Interviewer: A tryptophan sits on a helix near the end of our target, an endonuclease domain-containing protein from Acidihalobacter, and a nanobody is designed to bind around it.

The target sequence, possibly a single domain, is: MSAALKKRFGSAVTLQYRGAVAGRRFVLDAAIVQALIAIEVDGWQHHGRFLSDFKRDREKDRALTLAGWRVLRFTAGEIRGDVQKCVQVIERALWMNR

The starting nanobody is: QVQLQESGGGLVQSGGSLRLSCAASRNSPGVKPGGWYRQAPGNQRELVASINSRGLTLYVDSVKGRFTISRDIAENTVYLQMNSLNPEDTAVYYCKGMEDYEEGYEFYWGKGTQVTVSS

How should we read the results?

Designer: All structures and outcomes here are computed predictions, untested by experiment. Numbering runs sequentially along each chain, without an antibody scheme. Each trial is compared with the running best, initially the starting design.

Interviewer: What happens to binding with S53I, in CDR2?

Designer: It likely stays put, so serine remains. Isoleucine keeps the backbone hydrogen bond to the target's Trp95, but trades a hydrogen bond to Asn97's backbone for packing against Met96 and Asn97. The changes may cancel.

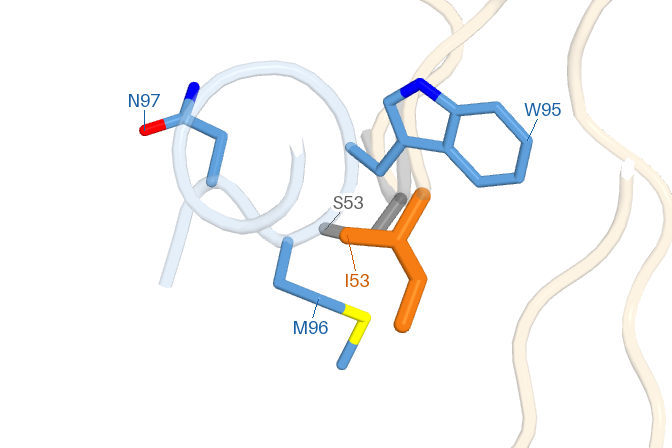
S53I beside the target's Trp95, Met96 and Asn97, with the old side chain gray, the new one orange and target residues blue. These views use one predicted model apiece and draw its polar contacts as dashes; some don't hold up in repeat predictions, and the text doesn't count them.

Interviewer: Would L56V, also in CDR2, loosen the nanobody's grip?

Designer: No, the predicted grip is about the same, and leucine stays. It rests against the target's Ala35, while the shorter valine only grazes Gln34, so that packing seems to count for little.

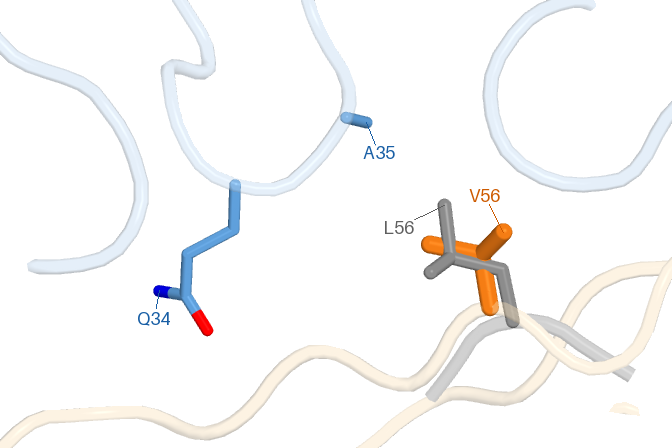
L56V with the target's Gln34 and Ala35.

Interviewer: How does L56R look?

Designer: Promising: predicted binding improves, making this the running best. Arginine leaves the target's Ala35 and merely brushes Arg98, which hardly explains it. The gain may arise in the nanobody's framework, where Tyr37 now touches the target's Arg8 and Arg45 hydrogen-bonds to it through the backbone, although the nanobody's Lys96 loses some packing against Glu91.

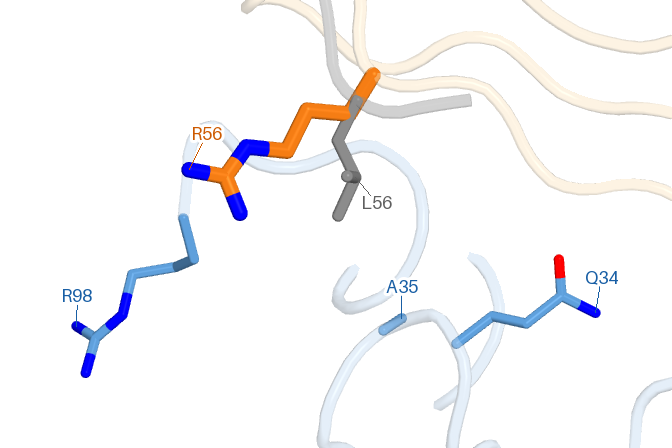
L56R with the target's Gln34, Ala35 and Arg98.

Interviewer: Would swapping the running best for the D100S variant improve our hit?

Designer: No, it's predicted to be a lateral change, and we keep aspartate. This CDR3 residue forms a salt bridge with the target's Arg92, whereas serine makes no lasting contact. The bridge appears dispensable here.

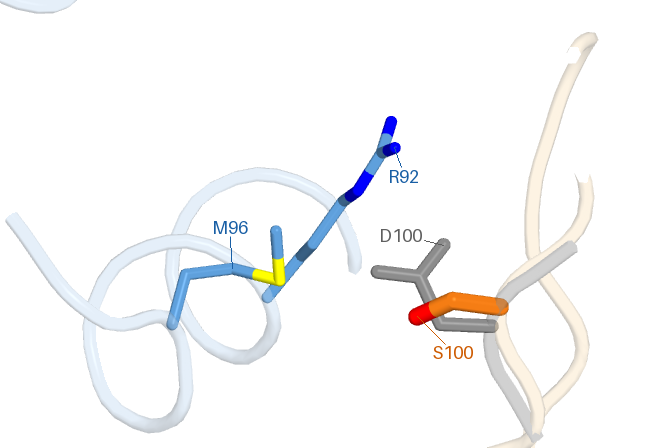
D100S with the target's Arg92 and Met96.

Interviewer: Characterise the effect of M98I, in CDR3.

Designer: Favourable: modelled binding improves, and the mutation carries forward. Both side chains lie against the target's Arg92 and Trp95, so the contacts alone don't explain it. Branched isoleucine is less flexible than methionine and may hold that packing more steadily.

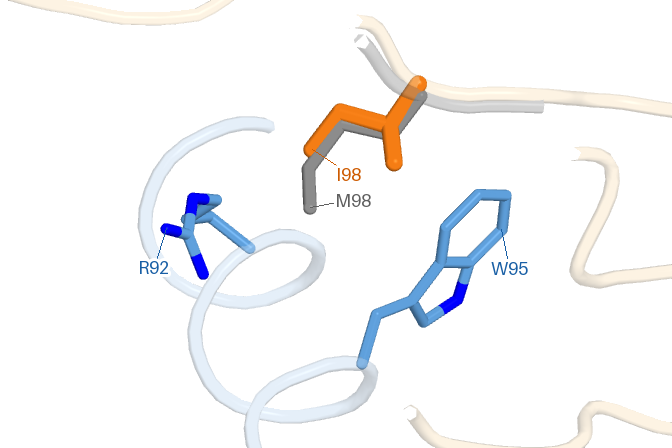
M98I with the target's Arg92 and Trp95.

Interviewer: What happens with I98M and Y105F together, both in CDR3?

Designer: Binding likely goes down, so neither is kept. Methionine touches the same target residues as isoleucine, and phenylalanine adds the target's Gln88 to tyrosine's contact with Arg92. The nanobody's Arg45 and Arg56 lose backbone-mediated hydrogen bonds to the target's Arg8 and Arg98, respectively. Undoing M98I is a plausible cause, though this trial cannot separate the mutations.

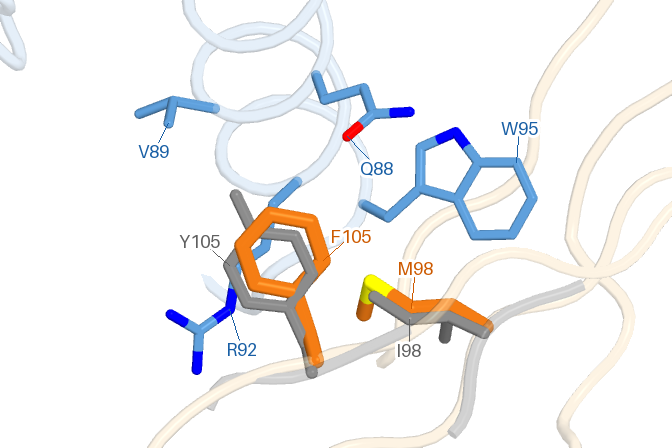
I98M and Y105F with the target's Gln88, Val89, Arg92 and Trp95.

Interviewer: Would the S50G variant lose grip?

Designer: Yes, its grip is expected to loosen, so serine stays. This CDR2 residue lightly touches the target's Leu94 and Trp95, and glycine loses that contact. Removing the side chain may leave a gap or make the backbone too flexible.

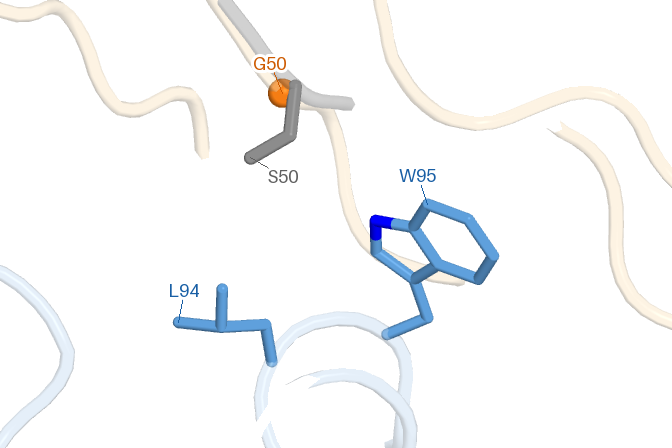
S50G with the target's Leu94 and Trp95.

Interviewer: How does D100F look for binding?

Designer: Unremarkable, with predicted binding about unchanged and aspartate retained. Phenylalanine replaces the salt bridge to the target's Arg92 with packing against Arg92 and Met96. As with serine, the charge seems optional in this design.

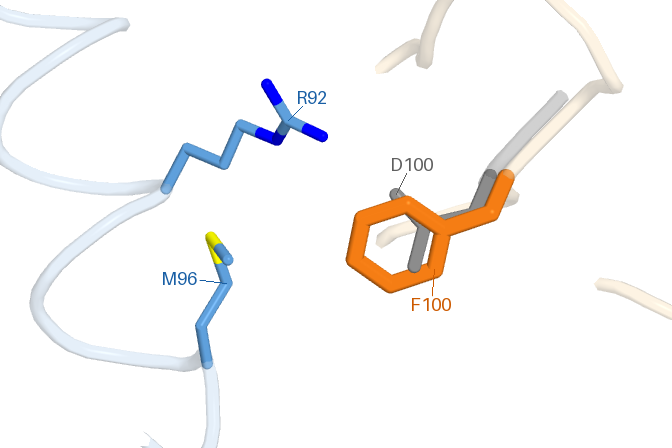
D100F with the target's Arg92 and Met96.

Interviewer: Would combining G34V, in CDR1, with S53I improve our hit?

Designer: Yes, a predicted improvement, and both join the running best. Valine presses against the target's Trp95, which glycine only skims. Isoleucine keeps the backbone bond to Trp95 and gives up the bond to Asn97 for packing against Trp95 and Met96. The nanobody's Lys32 also reaches the tryptophan, while its Tyr37, Lys96 and Phe107 let go.

The large ring seems to settle against a new nonpolar surface from CDR1 and CDR2. S53I alone is neutral on the starting design, which hints at valine, but G34V has no trial of its own.

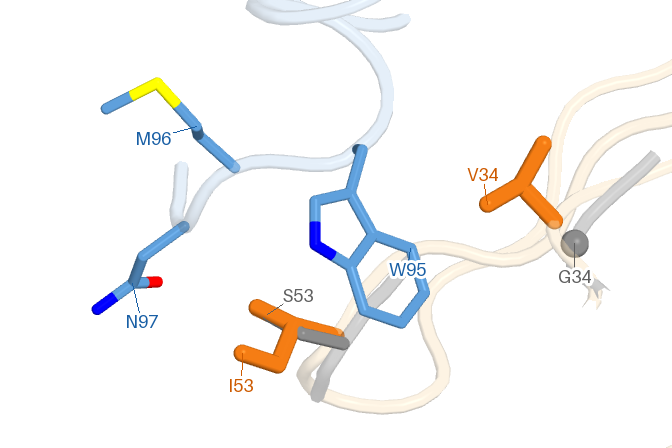
G34V and S53I with the target's Trp95, Met96 and Asn97.

Interviewer: Characterise the effect of R54S, in CDR2.

Designer: Neutral: predicted binding is essentially unaltered, so arginine stays. Both residues lie against the target's Asn97, and serine adds a hydrogen bond to it. That bond may do little more than replace one with water.

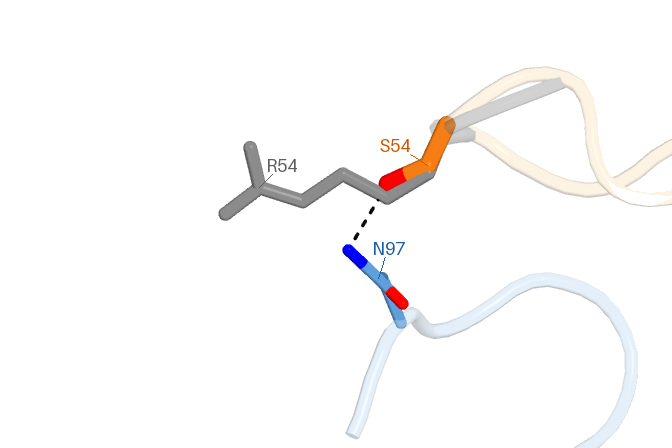
R54S with the target's Asn97.

Interviewer: What happens with K96N and F107Y, both in CDR3?

Designer: Binding likely falls sharply, and both are dropped. The nanobody's Lys96, despite sitting near the like-charged target Arg8, forms a salt bridge with Glu91. The shorter, neutral asparagine makes no stable contact. Tyrosine keeps phenylalanine's contacts with the target's Gln88 and Glu91 but loses Arg92. The broken bridge is a natural suspect, but either mutation could contribute.

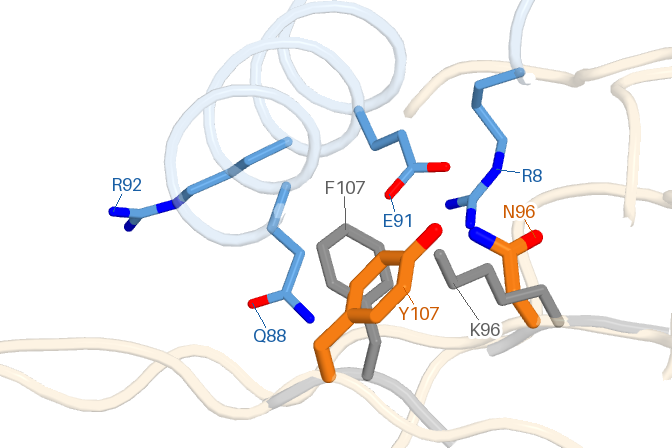
K96N and F107Y with the target's Arg8, Gln88, Glu91 and Arg92.

Interviewer: Would a variant with I53L and D100W lose grip?

Designer: Yes, its modelled grip loosens greatly, so neither carries forward. Leucine loses the backbone bond to the target's Trp95 and the packing against Trp95 and Met96, touching Asn97 instead. Asp100, which by now hydrogen-bonds to Trp95 as well as pairing with Arg92, gives way to a tryptophan lying against Arg92 and Met96.

The target's Trp95 also leaves the nanobody's Lys32 and returns to its Tyr37, Lys96 and Phe107. The pair seems to undo the rearrangement around that ring, though their shares are unknown.

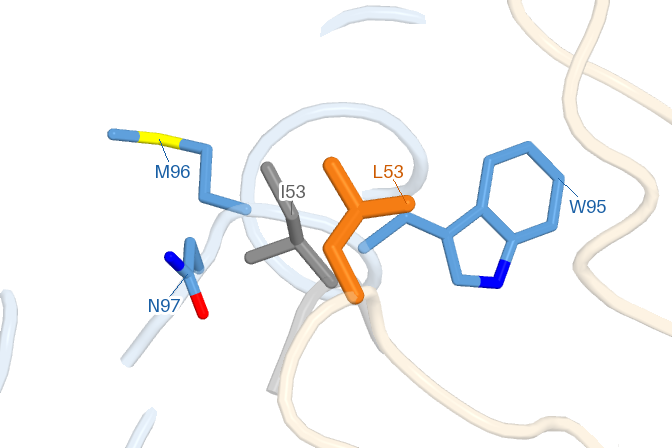
I53L with the target's Trp95, Met96 and Asn97.

Interviewer: How does I51V, in CDR2, look?

Designer: Unremarkable: predicted binding holds, and isoleucine remains. Either residue makes only glancing contact with the target's Trp95, so trimming a methyl group probably changes little at the interface.

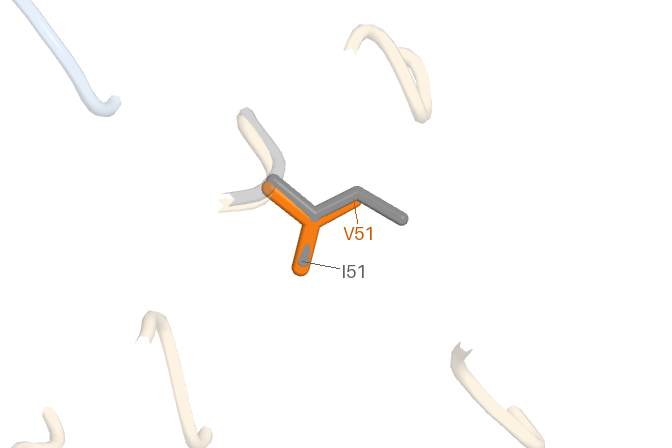
I51V, with no target residue close enough to be drawn.

Interviewer: Would I51L with D100Y improve our hit?

Designer: No, a predicted setback, and both are left behind. Leucine skims the target's Trp95 just as isoleucine does. Tyrosine rests against Trp95, but forfeits aspartate's hydrogen bond to it and the salt bridge with Arg92. Those polar contacts may matter more since G34V and S53I, or leucine may disturb CDR2.

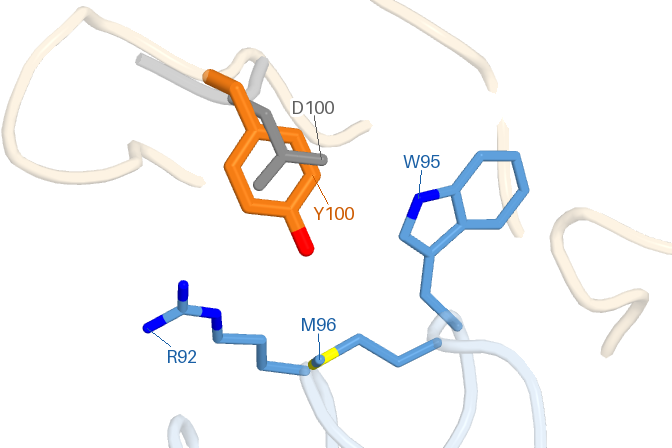
D100Y with the target's Arg92, Trp95 and Met96.

Interviewer: Characterise the effect of I53N.

Designer: Neutral: modelled binding is about the same, so isoleucine stays. Asparagine preserves the backbone bond to the target's Trp95 and the packing against Trp95 and Met96. With serine, isoleucine and asparagine all tolerated, backbone placement seems more important here than a nonpolar side chain.

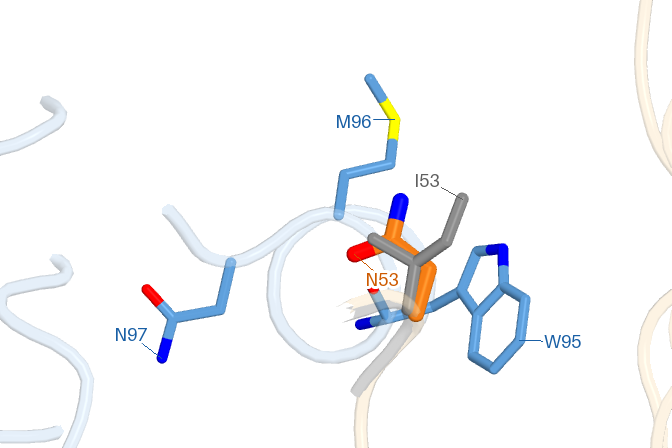
I53N with the target's Trp95, Met96 and Asn97.

Interviewer: What happens with Y59F, in CDR2?

Designer: Binding likely stays put, and we keep tyrosine. Its hydrogen bond to the target's Gln34 runs through the backbone and survives with phenylalanine, so the hydroxyl appears unnecessary.

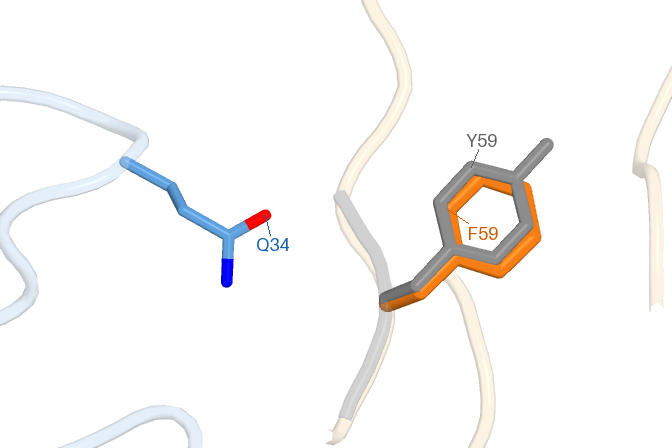
Y59F with the target's Gln34.

Interviewer: Would Y105F alone loosen the grip?

Designer: No, the predicted grip holds level, and tyrosine remains. Phenylalanine keeps the contact with the target's Arg92 and adds Gln88 and Val89, without evident benefit. That points to I98M as the cause of the earlier paired loss, although the background now differs.

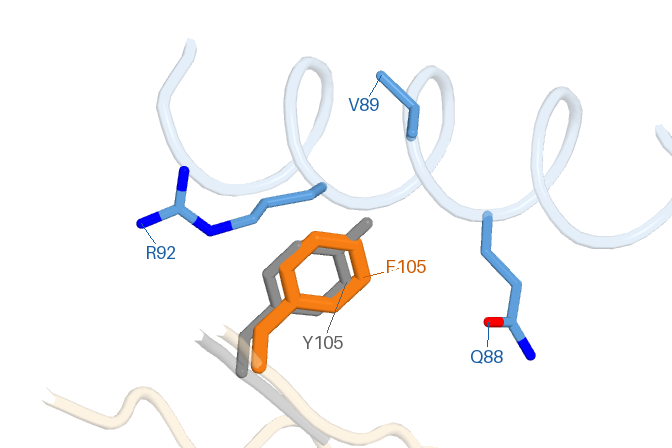
Y105F with the target's Gln88, Val89 and Arg92.

Interviewer: Which design is best overall?

Designer: The one carrying G34V, S53I, L56R and M98I. It is predicted to bind far better than the start, with a confidently modelled interface.

Its sequence is: QVQLQESGGGLVQSGGSLRLSCAASRNSPGVKPVGWYRQAPGNQRELVASINIRGRTLYVDSVKGRFTISRDIAENTVYLQMNSLNPEDTAVYYCKGIEDYEEGYEFYWGKGTQVTVSS

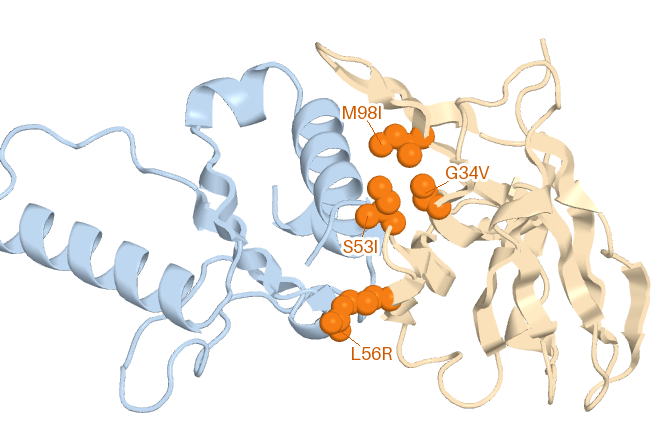
The final complex, with the target pale blue, the nanobody pale orange and side chains that differ from the start as orange spheres.

Interviewer: What does this target want from a binder?

Designer: The predictions favour a close fit around the target's Trp95. On the nanobody, that means compact, branched Val34 and Ile98, serine rather than glycine at 50, and a residue at 53 that preserves the backbone hydrogen bond. They also favour keeping the nanobody's Lys96 paired with the target's Glu91, and aromatic Phe107 along that same helix. Arginine is preferred at nanobody position 56, perhaps indirectly, since it comes with added framework contacts to the target's Arg8.

Nanobody positions 54, 59 and 105 tolerate the substitutions tried. Asp100 looks replaceable early on, but is safer kept once it bonds to both Arg92 and Trp95 of the target. The predictions argue against methionine at nanobody position 98, and against the pairs K96N with F107Y, I53L with D100W, and I51L with D100Y, each of which gives up polar contacts with the target's final helix.